# An antibody interface on a Piscirickettsia Xcc1710-like domain

A glutamate projects from a β-strand of the Xcc1710-like domain-containing protein of Piscirickettsia, placing a negative charge among largely nonpolar neighbours. The antibody Fv examined here is modelled over this residue and the surrounding helices and loops. All structures and changes in binding are predictions, and none has been measured.

Target sequence: MQFSRDIIEQKFFIRSFENNTFKINDQSYETSLLVSHDSLTPWQKTQLSELTEEDFKTLSALEVEVILLGTGAKQHFLPFHQQKILLMKGIGIEAMSTHAACKTYNILVAEGRKVAALLLMQ

Starting Fv: VH: QVQLQESGPGLVKPSQTLSLTCSFSGFSLTYKNAIVGWIRQPSGKGLEWLAHIYLDGNTNYNPSLKSRLTISKDTSKNQVSLKITSVTAADTAVYFCARITKRFLTFRSWGQGTLVTVSS VL: DIQMTQSTSSLSASVGDRVTITCRASQSIIIGLNWYQQKPGKAVKLLIYWTFLLQSGVPSRFSGSGSGTDYTLTISSLQQEDFATYFCQQGRGVPLTFGQGTKLEIK

The predicted pose of the binder on its target:
Amino acid sequence: MQFSRDIIEQKFFIRSFENNTFKINDQSYETSLLVSHDSLTPWQKTQLSELTEEDFKTLSALEVEVILLGTGAKQHFLPFHQQKILLMKGIGIEAMSTHAACKTYNILVAEGRKVAALLLMQ
Amino acid sequence: QVQLQESGPGLVKPSQTLSLTCSFSGFSLTYKNAIVGWIRQPSGKGLEWLAHIYLDGNTNYNPSLKSRLTISKDTSKNQVSLKITSVTAADTAVYFCARITKRFLTFRSWGQGTLVTVSS
Amino acid sequence: DIQMTQSTSSLSASVGDRVTITCRASQSIIIGLNWYQQKPGKAVKLLIYWTFLLQSGVPSRFSGSGSGTDYTLTISSLQQEDFATYFCQQGRGVPLTFGQGTKLEIK
């Protein structure tokens, strides 16, 4: 799937996600990723079920309004109790397919929002 | 699990003040992204947003009713209240409270609603 | 202010049909469009938010699409329990506004 880049001023633009490969700017990545407006970090886990309380504590340290959680080919849902540490710090988290997370990330960053995407490669 | 419950007077006379309370569980007004709001629905008609309040006390009001509305919170009781002054028959409606999430503003969880009738 | 228009107030369909309900915004709301279901005497239920995200507990036969000003809610195979009124709502800016609703009637 290809994403439009026309008038977008952002440090990391997700060009495509195809064949388990993200193309971000001029680079290709074959792992899960944590992406924000100013950072791009490999993520070691691939499945929603692998995320731990420690992972959510790590995510809670991000200076963002919302975290987009790409859960693979299909949208999976995050139980509300797992969201609590983020909500207490004013950070939203929204689960969606990884393709939707890529699209939504690009849209929100182009709007000037402080957003991170945790893109699980399932 | 988020749950919300409206409490209201049922019947209010014209020109009086309508007071509503939303009690909720499963989230807290101490959460930095907590937002609670009010929506109403006259019988057989559409939904109308009235107001919402943030953790920090900031508020937004429907401009069509702004001078008559007051929304407030009681963080220790996990409650949000709405007052509507100088009510008329046009204020007869089912009143809902809801948890709202940011970006984009979304009514995620709704109470069952409480009917308020304005009748002389 | 952003006006939301559901051009169809009532729609009839049979169980098993694919149903599409439309909503138009008077100006761009980006992807800030939400869909709600209301049955008589029942609390309002969020179905779809941010145009295409499914709320937890909502059947996968519901889907949403659109961008800018034009949005759709689709039920891929209508079920008996889907008889209800459907409202769109924009969450881009205050005042928050709803469409007037589309009542879905089963033939």

Numbering runs sequentially along each chain, and binder residues are labelled heavy or light. Initially, the target's glutamate, Glu94, forms a salt bridge with heavy Arg108 and a hydrogen bond with light Tyr49. Each mutant is built on the current lead, the best design so far, and compared with it.

## Glu94 and the surrounding nonpolar surface

The CDR-L2 replacement light p.Leu53Thr yields a binder predicted to grip the target far less firmly than the starting design. Light Leu53 rests against target Met96, whereas the mutant cannot be placed reliably. Threonine, shorter and more polar, probably covers the methionine poorly.

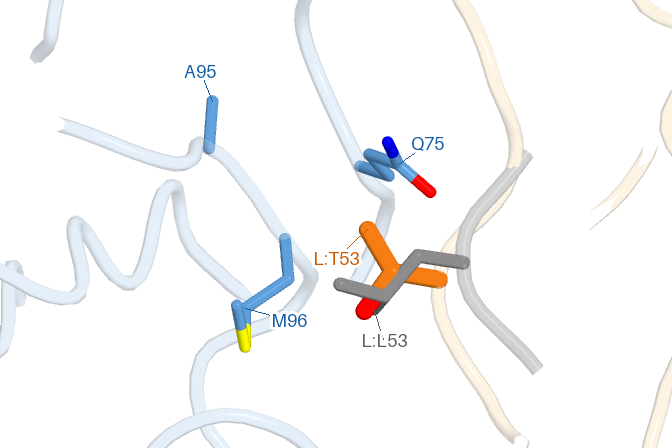
Light p.Leu53Thr is shown with the old side chain in gray, the new one in orange, and target Gln75, Ala95 and Met96 in blue. Each close-up shows one of several predicted models, with close polar atoms joined by dashes; the discussion ignores those that don't recur across predictions.

With heavy p.Arg99Leu, light p.Ile31Gln and light p.Tyr49His, predicted binding deteriorates sharply. In the current lead, heavy Arg99 grazes target Phe80, light Ile31 packs against target Ile107, and light Tyr49, a framework residue, lies against and hydrogen bonds to target Glu94. The mutant has no dependable pose, and the loss cannot be assigned to any one replacement.

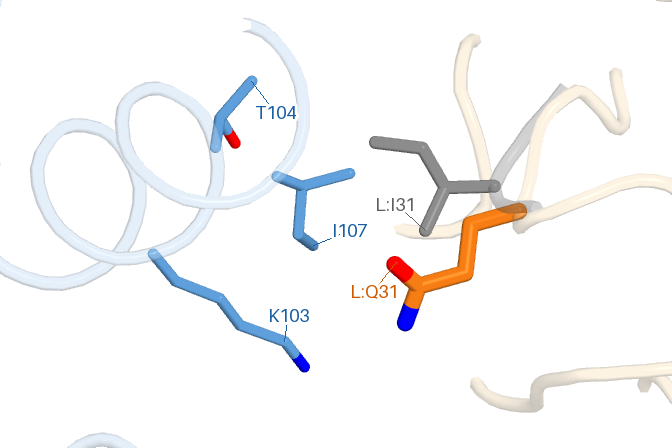
Light p.Ile31Gln appears beside target Lys103, Thr104 and Ile107, with the mutant laid onto the earlier design's pose.

On this prediction, heavy p.Tyr31Leu with light p.Arg92His would make binding much weaker. Heavy Tyr31 in CDR-H1 covers Leu87 and Met88 on a target helix, while light Arg92 in CDR-L3 only brushes target Glu111. Losing the broad aromatic ring is a plausible cause, but the replacements are not separated and the new arrangement is uncertain.

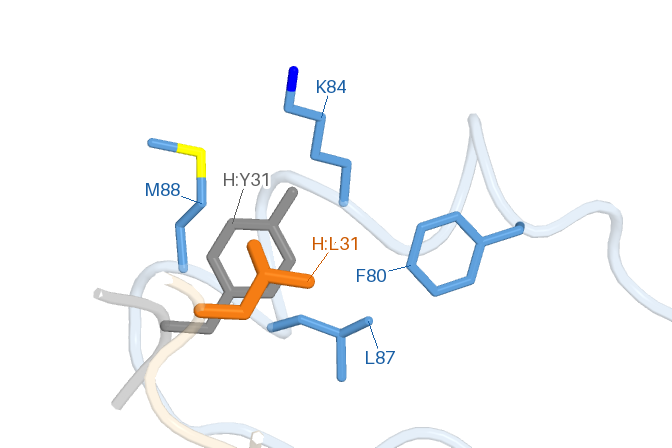
Heavy p.Tyr31Leu is shown with target Phe80, Lys84, Leu87 and Met88.

Incorporating heavy p.Arg108Val is expected to reduce affinity greatly. This CDR-H3 arginine supplies the salt bridge to target Glu94, and no reliable pose emerges without it. Valine has neither the reach nor the charge, so it probably leaves the carboxylate poorly compensated.

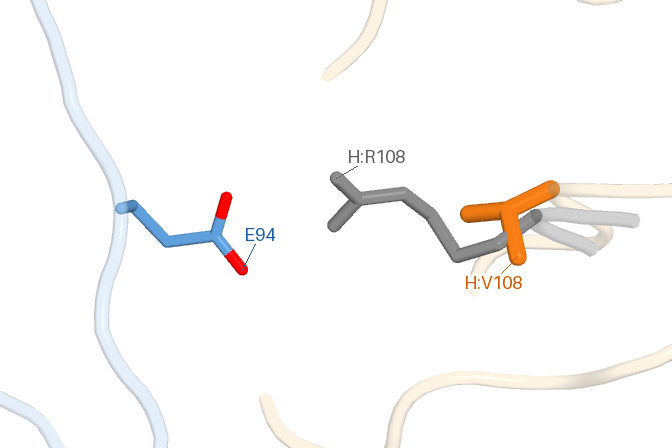
Heavy p.Arg108Val is shown with target Glu94.

## CDR-L2 and the heavy-chain loops

The computed outcome for light p.Phe52Ser with light p.Leu54Pro is a loss of binding, so the starting design remains the current lead. Light Ser52 gives up the phenylalanine's packing against target Ala100. Light Pro54 touches target Gln75 but lacks the leucine's backbone hydrogen bond to it and its contact with target Phe77. Proline has no amide hydrogen to donate, and both the missing bond and the reduced nonpolar cover may contribute.

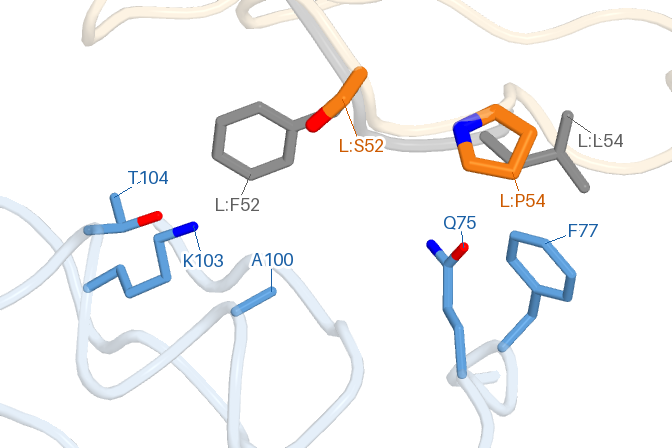
Light p.Leu54Pro and light p.Phe52Ser appear with target Gln75, Phe77, Ala100, Lys103 and Thr104.

Introducing heavy p.Leu55Trp and light p.Thr51Ala increases predicted affinity, and this mutant becomes the current lead. Neither position, in CDR-H2 and CDR-L2 respectively, holds a persistent contact with the target before or after, so the contacts do not explain the gain.

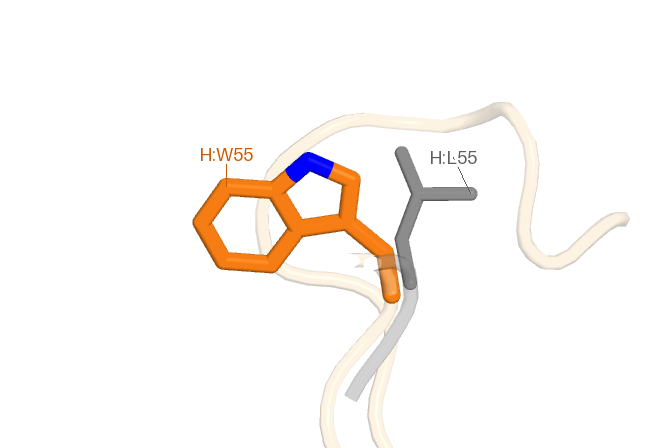
Heavy p.Leu55Trp is shown with no target residue near enough to be drawn.

Combining heavy p.Tyr31Ile, light p.Ile31Phe and light p.Leu53Asn yields a binder modelled to hold the target far less firmly. The replacements remove the ring over target Leu87 and Met88, enlarge a side chain that skims target Thr104 and Ile107, and substitute a polar amide for the leucine on target Met96. No trustworthy pose results. The loss agrees with earlier results at heavy 31 and light 53, without isolating either.

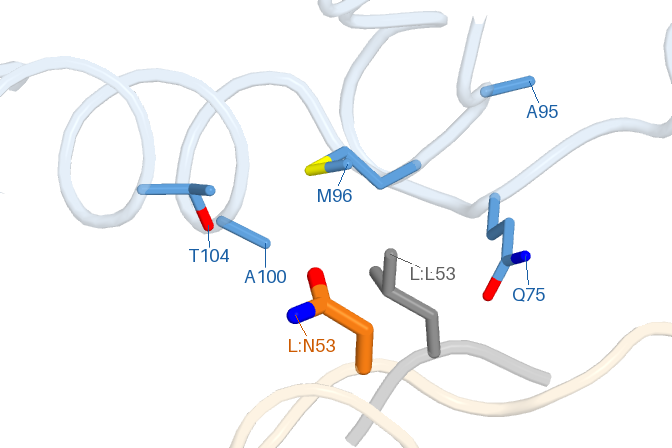
Light p.Leu53Asn is shown with target Gln75, Ala95, Met96, Ala100 and Thr104.

With heavy p.Asn33Arg, light p.Leu54Val and light p.Ser56Val, computed binding deteriorates severely. Yet heavy Arg33 keeps the asparagine's packing on target Gly90 and its hydrogen bond to that backbone, and light Val56 still meets target Phe77. Light Val54 retains the backbone bond to target Gln75 but loses target Phe77, while light Arg92 comes near the like charge of target Arg113. These modest differences do not readily explain so large a loss.

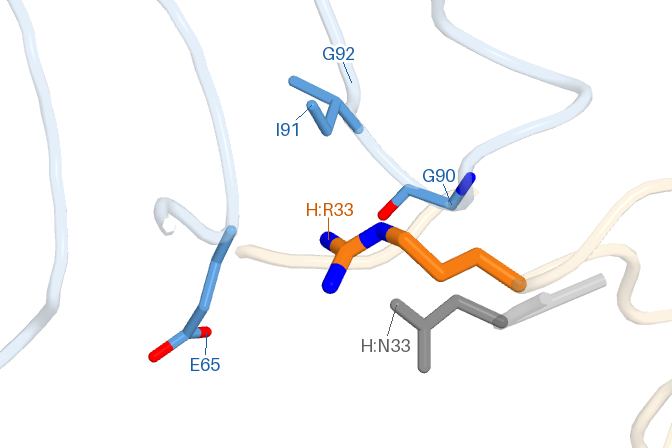
Heavy p.Asn33Arg appears with target Glu65, Gly90, Ile91 and Gly92.

By prediction, heavy p.Tyr31Asn with heavy p.Lys102Tyr would make binding weaker. Heavy Asn31 scarcely reaches target Leu87 and Met88, which the tyrosine covers. In CDR-H3, heavy Tyr102 gains only a glancing contact with target Glu65, where the lysine has no steady partner. The likeliest reading is that a small polar side chain suits the nonpolar helix face poorly, although it is not tested alone.

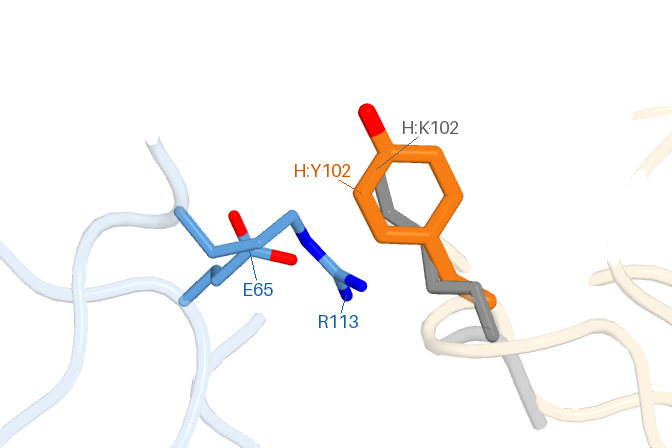
Heavy p.Lys102Tyr is shown with target Glu65 and Arg113.

Incorporating light p.Ser56Tyr is expected to leave affinity about the same, and it is not carried forward. The tyrosine lies against target Phe77 as the serine does, and heavy Arg99 settles against target Phe80. An aromatic ring at light 56 seems to be accommodated without adding much.

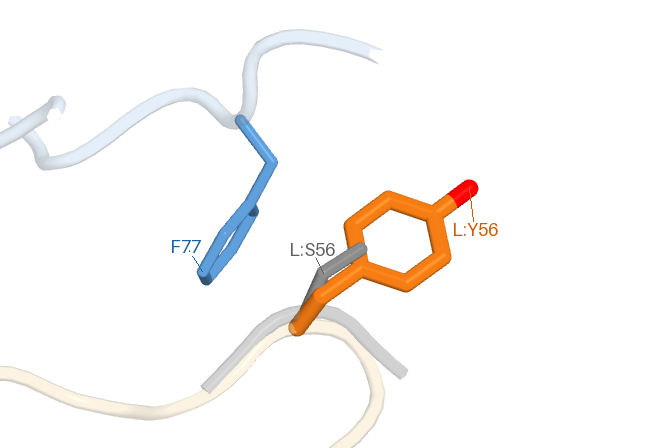
Light p.Ser56Tyr is shown with target Phe77.

## CDR-H3, the Arg113 region and the helix face

The predicted outcome for heavy p.Arg103Glu is a gain in binding, making this mutant the current lead. Heavy Arg103 packs against target Leu108 and Arg113 and forms a salt bridge with target Glu111, but its charge lies close to that of target Arg113. Heavy Glu103 instead pairs with that arginine and packs against target Val66. Turning repulsion into attraction probably outweighs the lost contacts and the new like-charge approaches, of heavy Glu103 to target Glu65 and light Arg92 to target Arg113. Heavy Arg99 also gains packing against target Phe80.

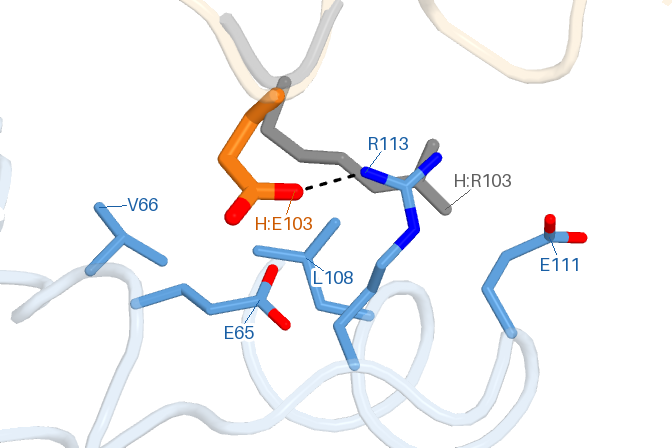
Heavy p.Arg103Glu appears with target Glu65, Val66, Leu108, Glu111 and Arg113.

Introducing heavy p.Tyr31Trp, p.Glu103Pro and p.Leu105Phe increases modelled affinity, and all three pass into the current lead. Heavy Trp31 keeps target Leu87 and Met88 and extends its larger ring system to target Phe80 and Lys84. Heavy Pro103 gives up the salt bridge but packs against target Val66 and Arg113, hydrogen bonds to the latter through its backbone, and removes the negative charge beside target Glu65. Heavy 105 makes no lasting contact in either form. Wider helix coverage and relief of repulsion may both help, but their shares are unknown.

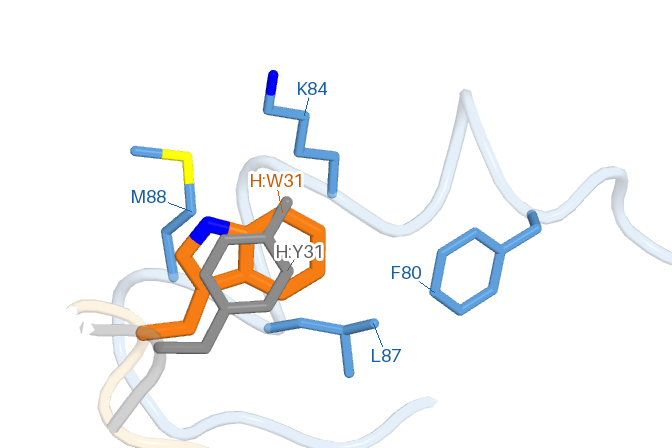
Heavy p.Tyr31Trp is shown with target Phe80, Lys84, Leu87 and Met88.

## The target loops at Phe77 and Glu65

Together, light p.Tyr49Ser, p.Leu54Thr and p.Ser56Tyr yield a binder predicted to grip about as firmly as the current lead, which is retained. Light Ser49 loses the tyrosine's contacts with target Glu94. Light Thr54 keeps the backbone bond to target Gln75 but leaves target Phe77, which light Tyr56 still touches, and light Trp50 gains target Leu108. The hydrogen bond from light 49 thus appears dispensable here, although the other changes may compensate for it.

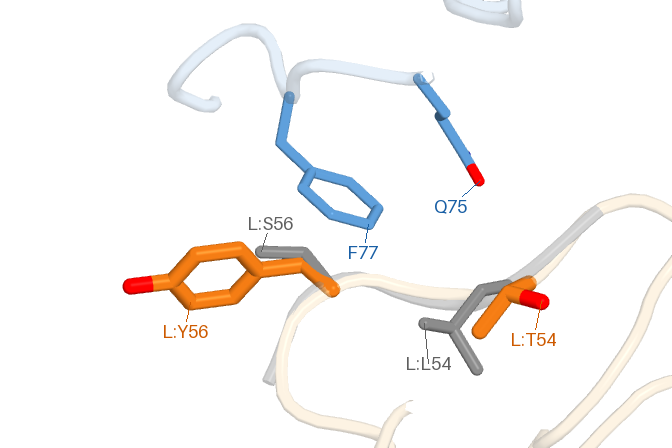
Light p.Leu54Thr and light p.Ser56Tyr appear with target Gln75 and Phe77.

With heavy p.Pro103Leu, predicted binding holds roughly steady, and the proline stays. The leucine loses the backbone bond to target Arg113 but packs against target Glu65 and Leu108 as well as Val66 and Arg113. Light Trp50 also reaches target Val66, and light Arg92 no longer sits near target Arg113. These changes plausibly offset the missing bond.

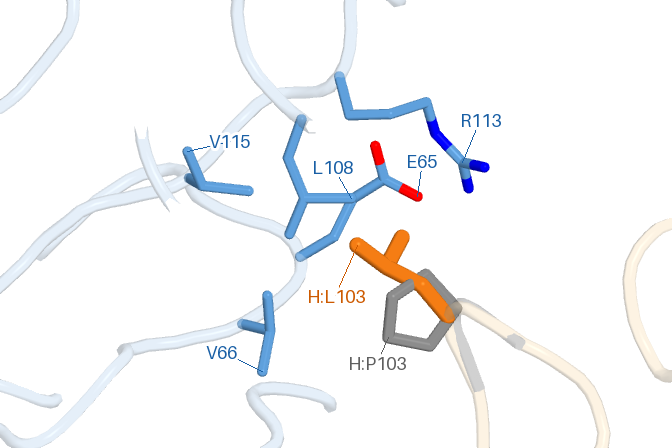
Heavy p.Pro103Leu is shown with target Glu65, Val66, Leu108, Arg113 and Val115.

On this prediction, heavy p.Lys102Thr would make binding essentially no different, and it is not adopted. The lysine only grazes target Glu65 and the threonine has no stable contact, while neighbouring heavy Pro103 picks up target Leu108. Heavy 102 appears to contribute little directly.

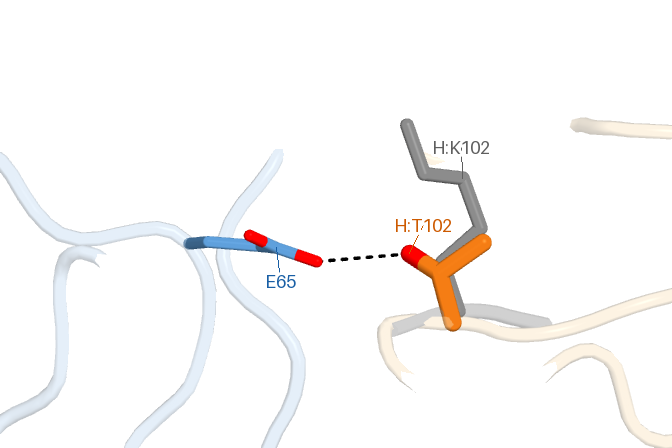
Heavy p.Lys102Thr is shown with target Glu65.

## The interface as a whole

The best design carries heavy p.Tyr31Trp, p.Leu55Trp, p.Arg103Pro and p.Leu105Phe, together with light p.Thr51Ala. It is predicted to bind far better than the starting Fv, and its interface is modelled with confidence.

Final Fv: VH: QVQLQESGPGLVKPSQTLSLTCSFSGFSLTWKNAIVGWIRQPSGKGLEWLAHIYWDGNTNYNPSLKSRLTISKDTSKNQVSLKITSVTAADTAVYFCARITKPFFTFRSWGQGTLVTVSS VL: DIQMTQSTSSLSASVGDRVTITCRASQSIIIGLNWYQQKPGKAVKLLIYWAFLLQSGVPSRFSGSGSGTDYTLTISSLQQEDFATYFCQQGRGVPLTFGQGTKLEIK

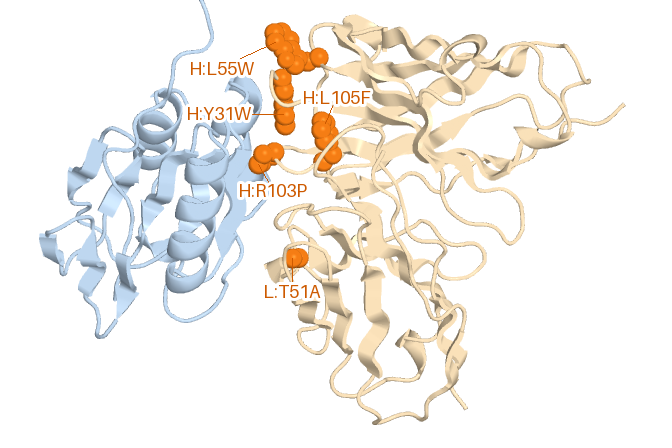
The whole final complex is shown with the target in pale blue, the binder in pale orange, and side chains that differ from the start as orange spheres.

The predictions most clearly favor arginine at heavy 108, opposite target Glu94, and a nonpolar side chain such as leucine at light 53, against target Met96. At heavy 103 they prefer glutamate to arginine beside target Arg113, while the best design uses proline, with leucine about equal. Combined replacements suggest a large aromatic residue at heavy 31 for the helix face around target Leu87 and Met88, and a residue at light 54 whose backbone can bond to target Gln75. Light 56 and heavy 102 appear more permissive.

The predictions accordingly argue against removing the countercharge to target Glu94, placing smaller or polar side chains over the target's methionines, and setting a positive charge at heavy 103. With less certainty, they also disfavor proline at light 54.